Target: Fe-S metabolism associated domain subfamily, from Actinomycetes (possibly a single domain of the protein).

Target sequence: MPPSIPLALAEIIDDFQALEEKERLQLLLEFSRTLPPLPDRLANHLELLEQVVECQSPLFLTIEKADDGAVQLFFSAPAEAPTTRGFASVLYEGLNGRSVAEILAVPDDMPENSV

Starting minibinder: QHPDFLLVWFEPMEEIFKKYRKKYKKKKKEKKKKGKKASDEEELKILLDLVKDLMKAGIKQYKLQKEMEKLQQ

Folding the sequences together gives this model.
Amino acid sequence: MPPSIPLALAEIIDDFQALEEKERLQLLLEFSRTLPPLPDRLANHLELLEQVVECQSPLFLTIEKADDGAVQLFFSAPAEAPTTRGFASVLYEGLNGRSVAEILAVPDDMPENSV
Amino acid sequence: QHPDFLLVWFEPMEEIFKKYRKKYKKKKKEKKKKGKKASDEEELKILLDLVKDLMKAGIKQYKLQKEMEKLQQ
């Protein structure tokens, strides 16, 4: 059965699922600490990002496509919200640098009947 | 056994990915019929909405767990 979730993200999920609850939270906090900061061009211009309004903390994100086709995720999540930062970091590590096709699993040259 | 917001967060992820893959596949079929390709802007909007929904799902589960912990104290 083909995976519904991109491979890199699925591997991260497997790592969380292999842990006990205490270690799972510790791993999330480790992810929170590694979330890359916004580059200055975005950090100084948050109007270029979209806000997640359901989050009480100021959570912003945008997505760009690099020249080579790699998807680039950008998050701003405050340090006082480490769980929210952790969610962002998990998605960053699981999706950043992949192609649109890898994330959405429909490459142009792959026929539907080849499965 | 306590609810674990991370495990509960992972459960809807497959449905959320399937939702946006379906939108992307439908968009590609419509553009192919018209002899066009989907623009980068359209693709990035689908991805942005996907990531926003994934974030919202995690935040919701975390909030629910924190509210339940308060009521149990």

All structures and binding outcomes here are computed from modelled interfaces, and none is measured.

## Variant 1: K60R

Binding after K60R is predicted to be about the same as for the starting design, which serves as the baseline. Neither lysine nor arginine at this position in the binder's second helix makes a lasting contact with the target, so trading one positive side chain for another has little to act on. The edit is not kept.

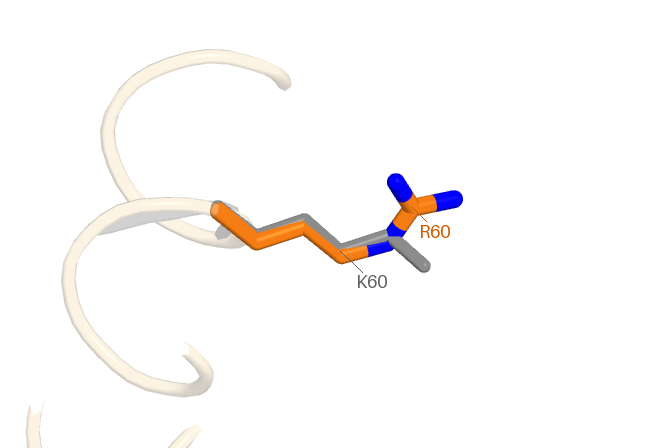
Close-up of K60R, with the old side chain in gray and the new one in orange; target residues, blue in close-ups, are too distant to appear here. Throughout, dashed lines are the polar contacts of just the one model drawn; some don't hold up in repeat predictions, and the text doesn't count them.

## Variant 2: D4H

The D4H variant is expected to bind about as well as the baseline. Binder D4, in the loop before the first helix, forms a salt bridge with target R24 but also lies near the negative charge of target E21. Histidine engages neither, so the lost attraction and the relieved repulsion may roughly cancel. D4 stays.

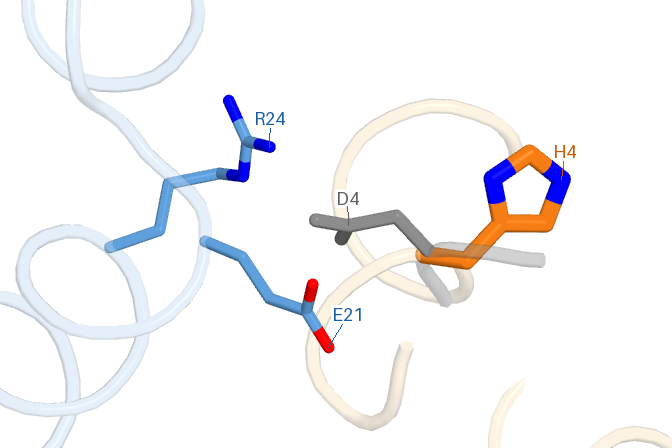
Close-up of D4H with target E21 and R24.

## Variant 3: L48I

The L48I variant shows essentially unchanged predicted binding. From the second helix, binder L48 rests against target E50 and the strand residues L61, T62 and I63. Isoleucine loses T62 but keeps the rest, while binder L44 picks up target I63. Either aliphatic shape seems able to cover this patch, and the baseline is unchanged.

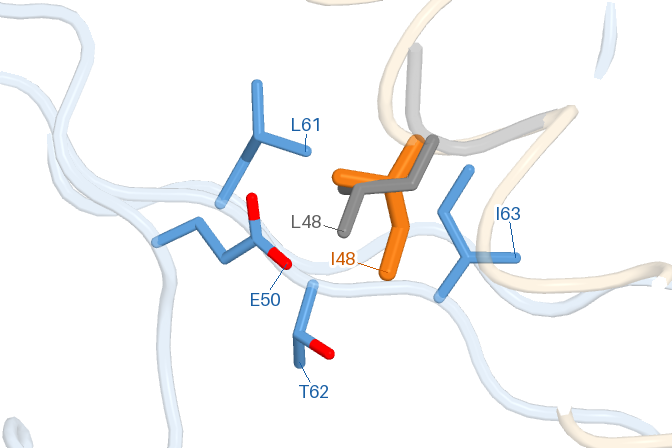
Close-up of L48I with target E50, L61, T62 and I63.

## Variant 4: F10A+R21M+L44M

The set F10A+R21M+L44M is predicted to underperform the baseline by a wide margin. It yields no reliable bound structure, so only the old contacts can be read. In the first helix, binder F10 lies against target I13, F16 and Q17, and binder R21 hydrogen-bonds to the backbone of target S4, I103 and L104. In the second, binder L44 leans on target E64 and K65.

Cutting phenylalanine back to alanine plausibly empties a hydrophobic site, but this variant cannot separate that from the other edits. All are dropped.

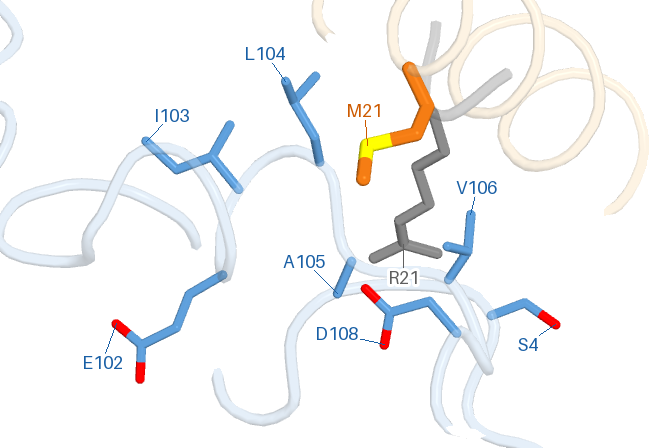
Close-up of R21M with target S4, E102 through V106, and D108.

## Variant 5: D4H+M13Y+K56R

Next is D4H+M13Y+K56R, with predicted affinity roughly maintained. Histidine again gives up the salt bridge to target R24. Binder M13, in the first helix, only grazes target I5, L9, I13 and L91, whereas tyrosine settles against L91. Arginine at binder position 56 preserves the salt bridge to target E54 but leaves V52.

Meanwhile binder W9 gains target F16, R24 and L28, and binder F5 loses target L28, T83 and F87. The aromatic contacts appear to be redistributed without net benefit, and nothing carries forward.

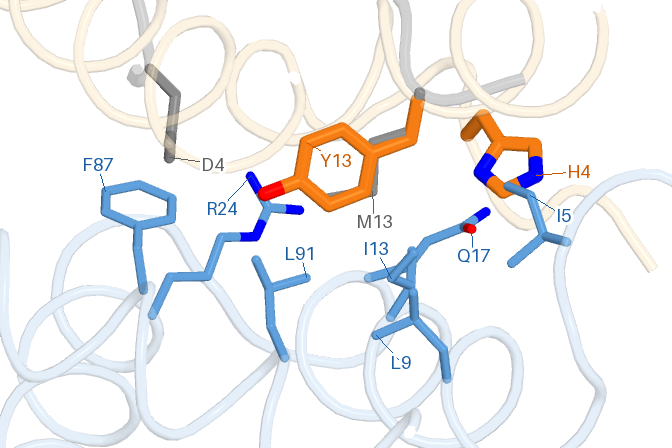
Close-up of M13Y and D4H with target I5, L9, I13, Q17, R24, F87 and L91.

## Variant 6: R21P+M55V+Y62V

What R21P+M55V+Y62V does to predicted binding is reduce it sharply. Binder M55 reaches from the second helix into a pocket lined by target L59, F75, F87, A88 and L91, and the shorter valine retains only L59 and L91. Proline at binder position 21 still touches target L104 but loses arginine's backbone hydrogen bonds, and it may distort the first helix. Valine at binder position 62 keeps tyrosine's partners, target T83 and F87.

An underfilled pocket and a strained helix are both plausible causes, though neither is isolated. The set is discarded.

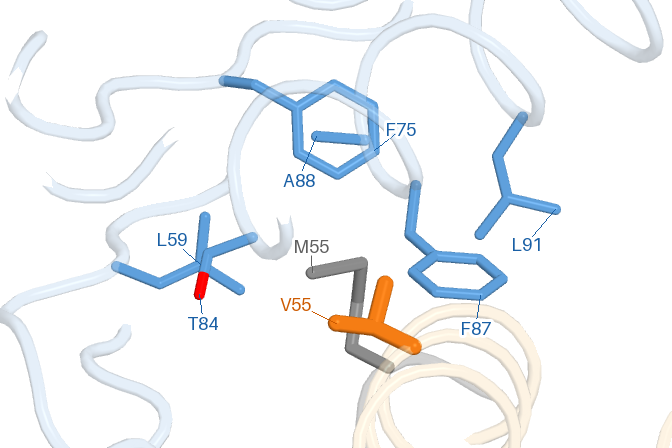
Close-up of M55V with target L59, F75, T84, F87, A88 and L91.

## Variant 7: K25R

Binding after K25R is computed to be about the same. Binder K25, late in the first helix, lies against target V106. Arginine only brushes V106 and D109, and forms no salt bridge with the aspartate. This contact seems peripheral, and the starting design remains the baseline.

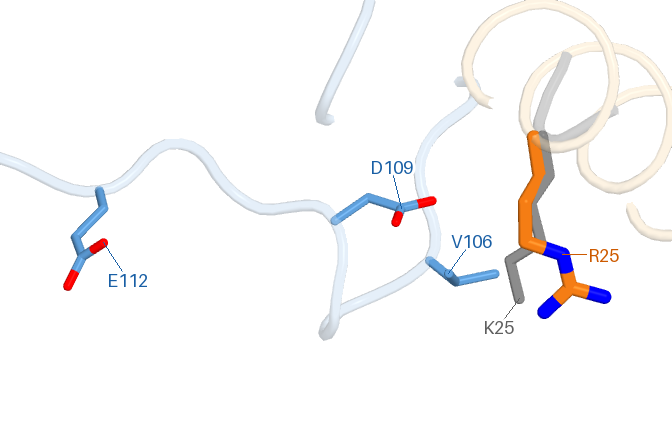
Close-up of K25R with target V106, D109 and E112.

## Variant 8: E14P+K45R+L48I

The E14P+K45R+L48I variant is expected to bind more tightly than the baseline. In the first helix, binder position 14 moves from target S4 to I5, where the proline ring offers a nonpolar surface. Binder R45 keeps the salt bridge that lysine made with target E50. Binder I48 sits on target L61 and I63, and binder L44 and L47 now also reach I63.

Since L48I alone was neutral, the gain probably involves E14P, K45R or the combination. All three edits enter the new baseline.

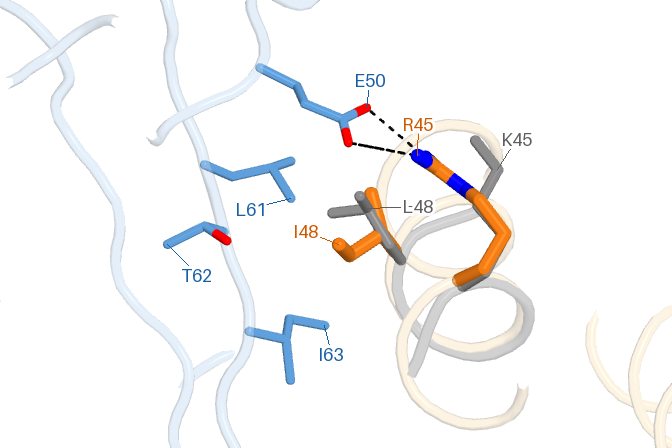
Close-up of L48I and K45R with target E50, L61, T62 and I63.

## Variant 9: A38P

The A38P variant shows improved predicted binding. Binder position 38 lies in the loop between the helices, and neither alanine nor proline there has a persistent target partner, so the contacts do not explain the gain. Proline restricts the backbone and might help hold the helices in their bound arrangement. A38P joins the baseline.

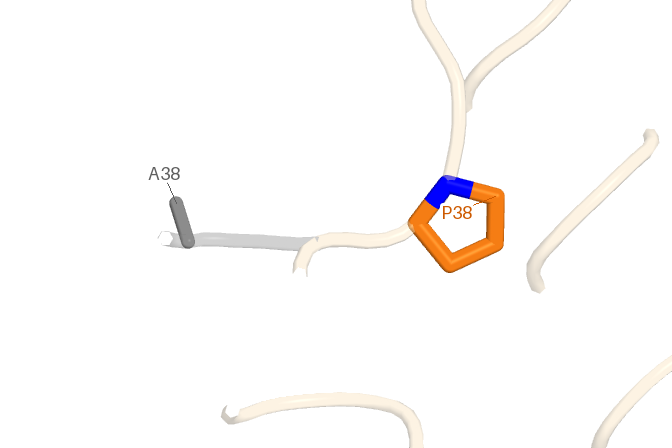
Close-up of A38P, with the old binder overlaid on the new pose and no target residue near enough to draw.

## Variant 10: L6S+F17I+K56A

The set L6S+F17I+K56A is predicted to fall far below the baseline. Binder L6 fits against target F16, R24 and L28, all of which the small, polar serine loses. Binder F17 spans target I5, P6, L9 and L95, while isoleucine reaches only I5. Alanine at binder position 56 still touches target E54 but cannot form the salt bridge.

Binder F5 also slips off target L28 and T83. Thinner hydrophobic contact along the first helix is a likely cause, with the lost charge pair possibly adding to it. None of the edits is kept.

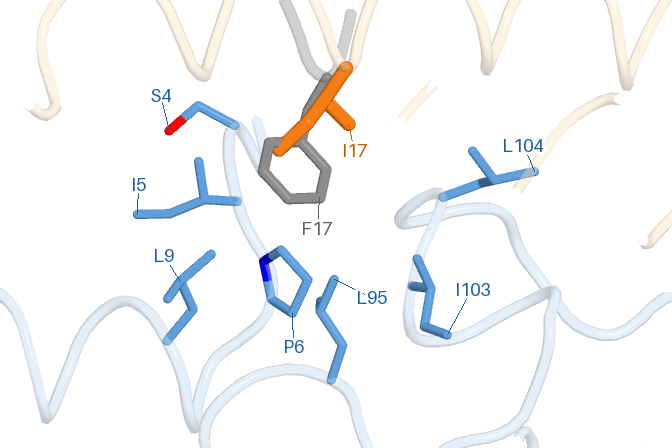
Close-up of F17I with target S4, I5, P6, L9, L95, I103 and L104.

## Variant 11: L44E

With L44E, predicted affinity is maintained. Binder L44 touches target I63, E64 and K65. Glutamate loses I63, stays against the other two and adds a hydrogen bond to the K65 backbone. The polar bond may offset the lost hydrophobic contact, suggesting that this position tolerates either chemistry. L44 stays.

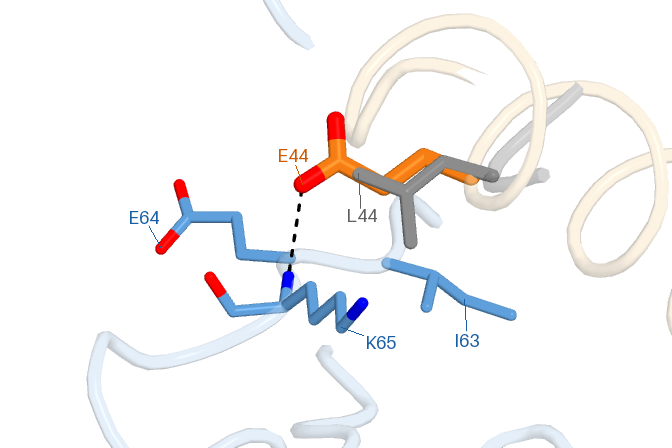
Close-up of L44E with target I63, E64 and K65.

## Variant 12: K52R

What K52R does to predicted binding is essentially nothing. Both side chains reach from the binder's second helix to form a salt bridge with target E50. Arginine adds a hydrogen bond to the backbone of target Q51, but binder I48 loses target L61 and binder K56 loses target V52. Either positive residue appears to serve, and the baseline is unchanged.

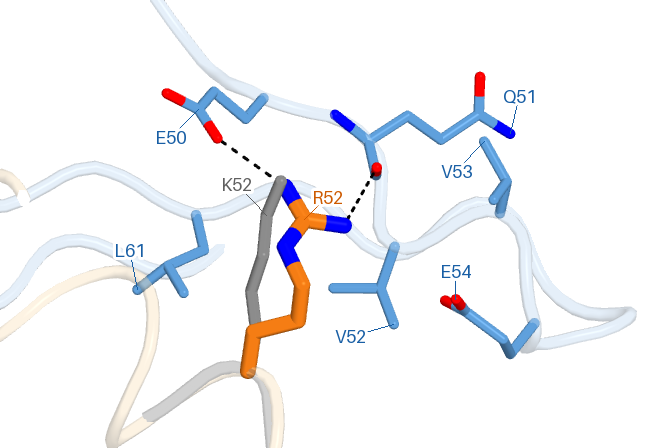
Close-up of K52R with target E50 through E54, and L61.

## Variant 13: R21M

Binding after R21M is predicted to be about the same. In this baseline, binder R21 hydrogen-bonds to the backbone of target S4 and lies along target L104 and A105. Methionine loses the bond but keeps the other contacts, so a long, flexible side chain may be enough.

This shifts suspicion in variant 4 toward F10A, although that baseline differed and L44M has not been tested alone. R21 is retained.

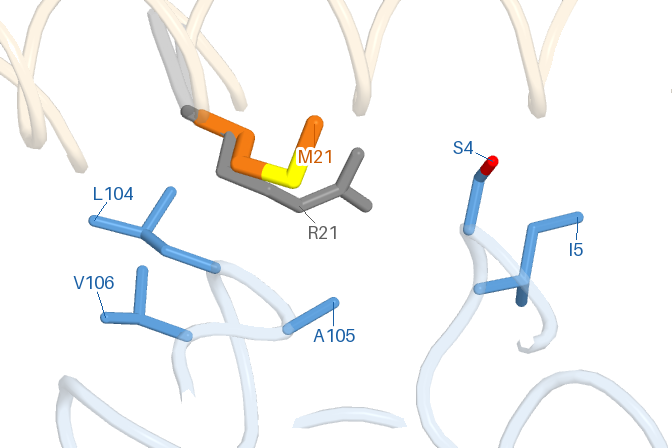
Close-up of R21M with target S4, I5, L104, A105 and V106.

## Variant 14: R45T+I46K+Y62A

The R45T+I46K+Y62A variant is expected to bind much less tightly than the baseline. All three edits lie in the second helix. Threonine at binder position 45 loses the salt bridge to target E50, and binder D49 now sits near that like charge. Lysine at binder position 46 abandons isoleucine's contact with target L104. Alanine at binder position 62 keeps target F87 but loses T83, and binder I59 also leaves F87.

Poorer charge pairing and reduced hydrophobic cover could both contribute. The set is dropped.

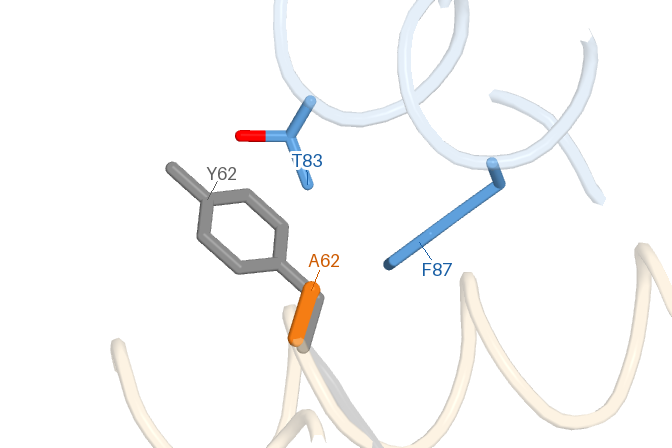
Close-up of Y62A with target T83 and F87.

## Variant 15: D4L+Y24N+L44E

The D4L+Y24N+L44E variant shows reduced predicted binding. Leucine at binder position 4 loses the salt bridge to target R24 and only skims E21. Binder Y24, in the first helix, covers target V100 and L104, but the smaller, polar asparagine keeps only L104. Binder E44 again hydrogen-bonds to the backbone of target K65.

L44E alone was neutral, as was removing the aspartate through D4H on an earlier baseline. Y24N is therefore the leading suspect, though D4L or the combination could matter. The baseline stands.

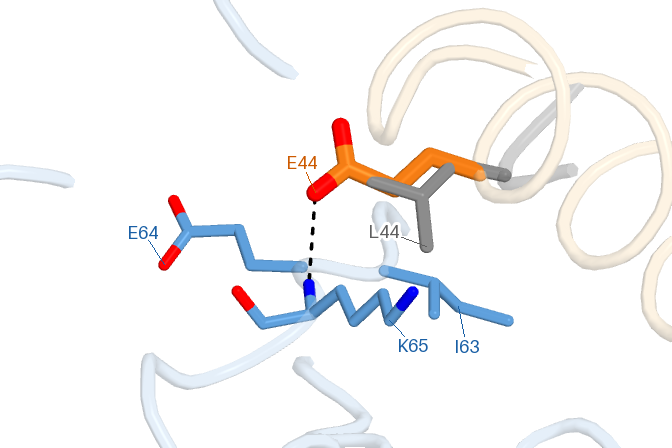
Close-up of L44E with target I63, E64 and K65.

## Variant 16: M55F

The single edit M55F is predicted to underperform the baseline. Phenylalanine meets the same target residues as methionine: L59, F75, F87, A88 and L91. Around it, however, binder V51 loses target I63, binder K56 loses target V52, and binder Y62 loses target F87. The rigid ring may prop the second helix away from a pocket to which methionine can adapt. M55 stays.

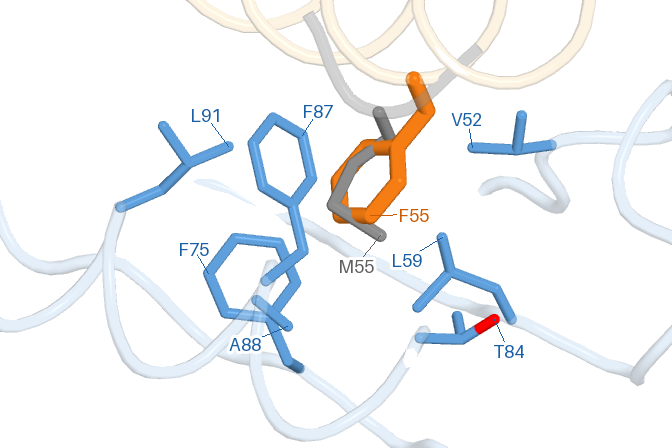
Close-up of M55F with target V52, L59, F75, T84, F87, A88 and L91.

## What the target wants

The best design by prediction is variant 9, which carries E14P+A38P+K45R+L48I relative to the start.

Final sequence: QHPDFLLVWFEPMPEIFKKYRKKYKKKKKEKKKKGKKPSDEEELRILIDLVKDLMKAGIKQYKLQKEMEKLQQ

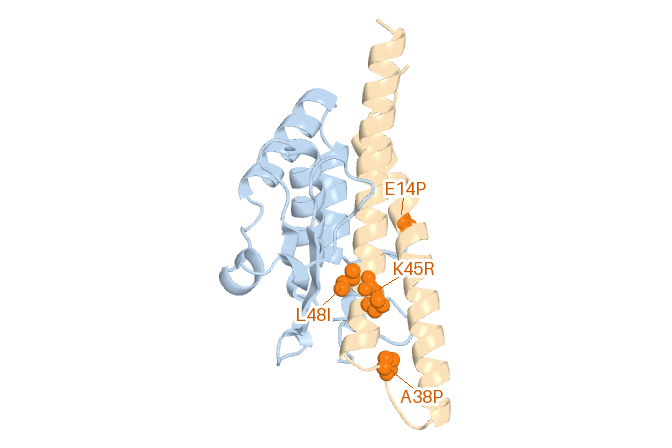
The final complex, with the target in pale blue, the binder in pale orange and the side chains that differ from the start as orange spheres.

The predictions favor broad hydrophobic contact from both binder helices. On the first, binder F5, L6, W9 and F10 cover the target surface around I13, F16, L28, F87 and L91. Binder F17 spans target I5, P6, L9 and L95, and binder Y24 covers target V100 and L104. Large nonpolar or aromatic side chains appear to suit these sites, though the evidence comes from contacts and combined edits.

On the second helix, the clearest preference is for flexible methionine at binder position 55, in the pocket around target F75, F87 and L91. Aliphatic residues at binder positions 47, 48 and 51 cover the target strands around I63, while binder I59 and Y62 flank target F87. Lysine or arginine at binder positions 45, 52 and 56 complements target E50 and E54, and binder D40 and E43 pair with target K65.

The models also favor proline in the binder's connecting loop at position 38, and at position 14 as part of a combined edit. Binder positions 4, 21, 25, 44 and 60 tolerate the single edits tried. The predictions argue against phenylalanine at binder position 55 and, less directly, against shrinking the hydrophobic anchors, placing proline at position 21 or stripping the positive charges that face the target's acidic loop.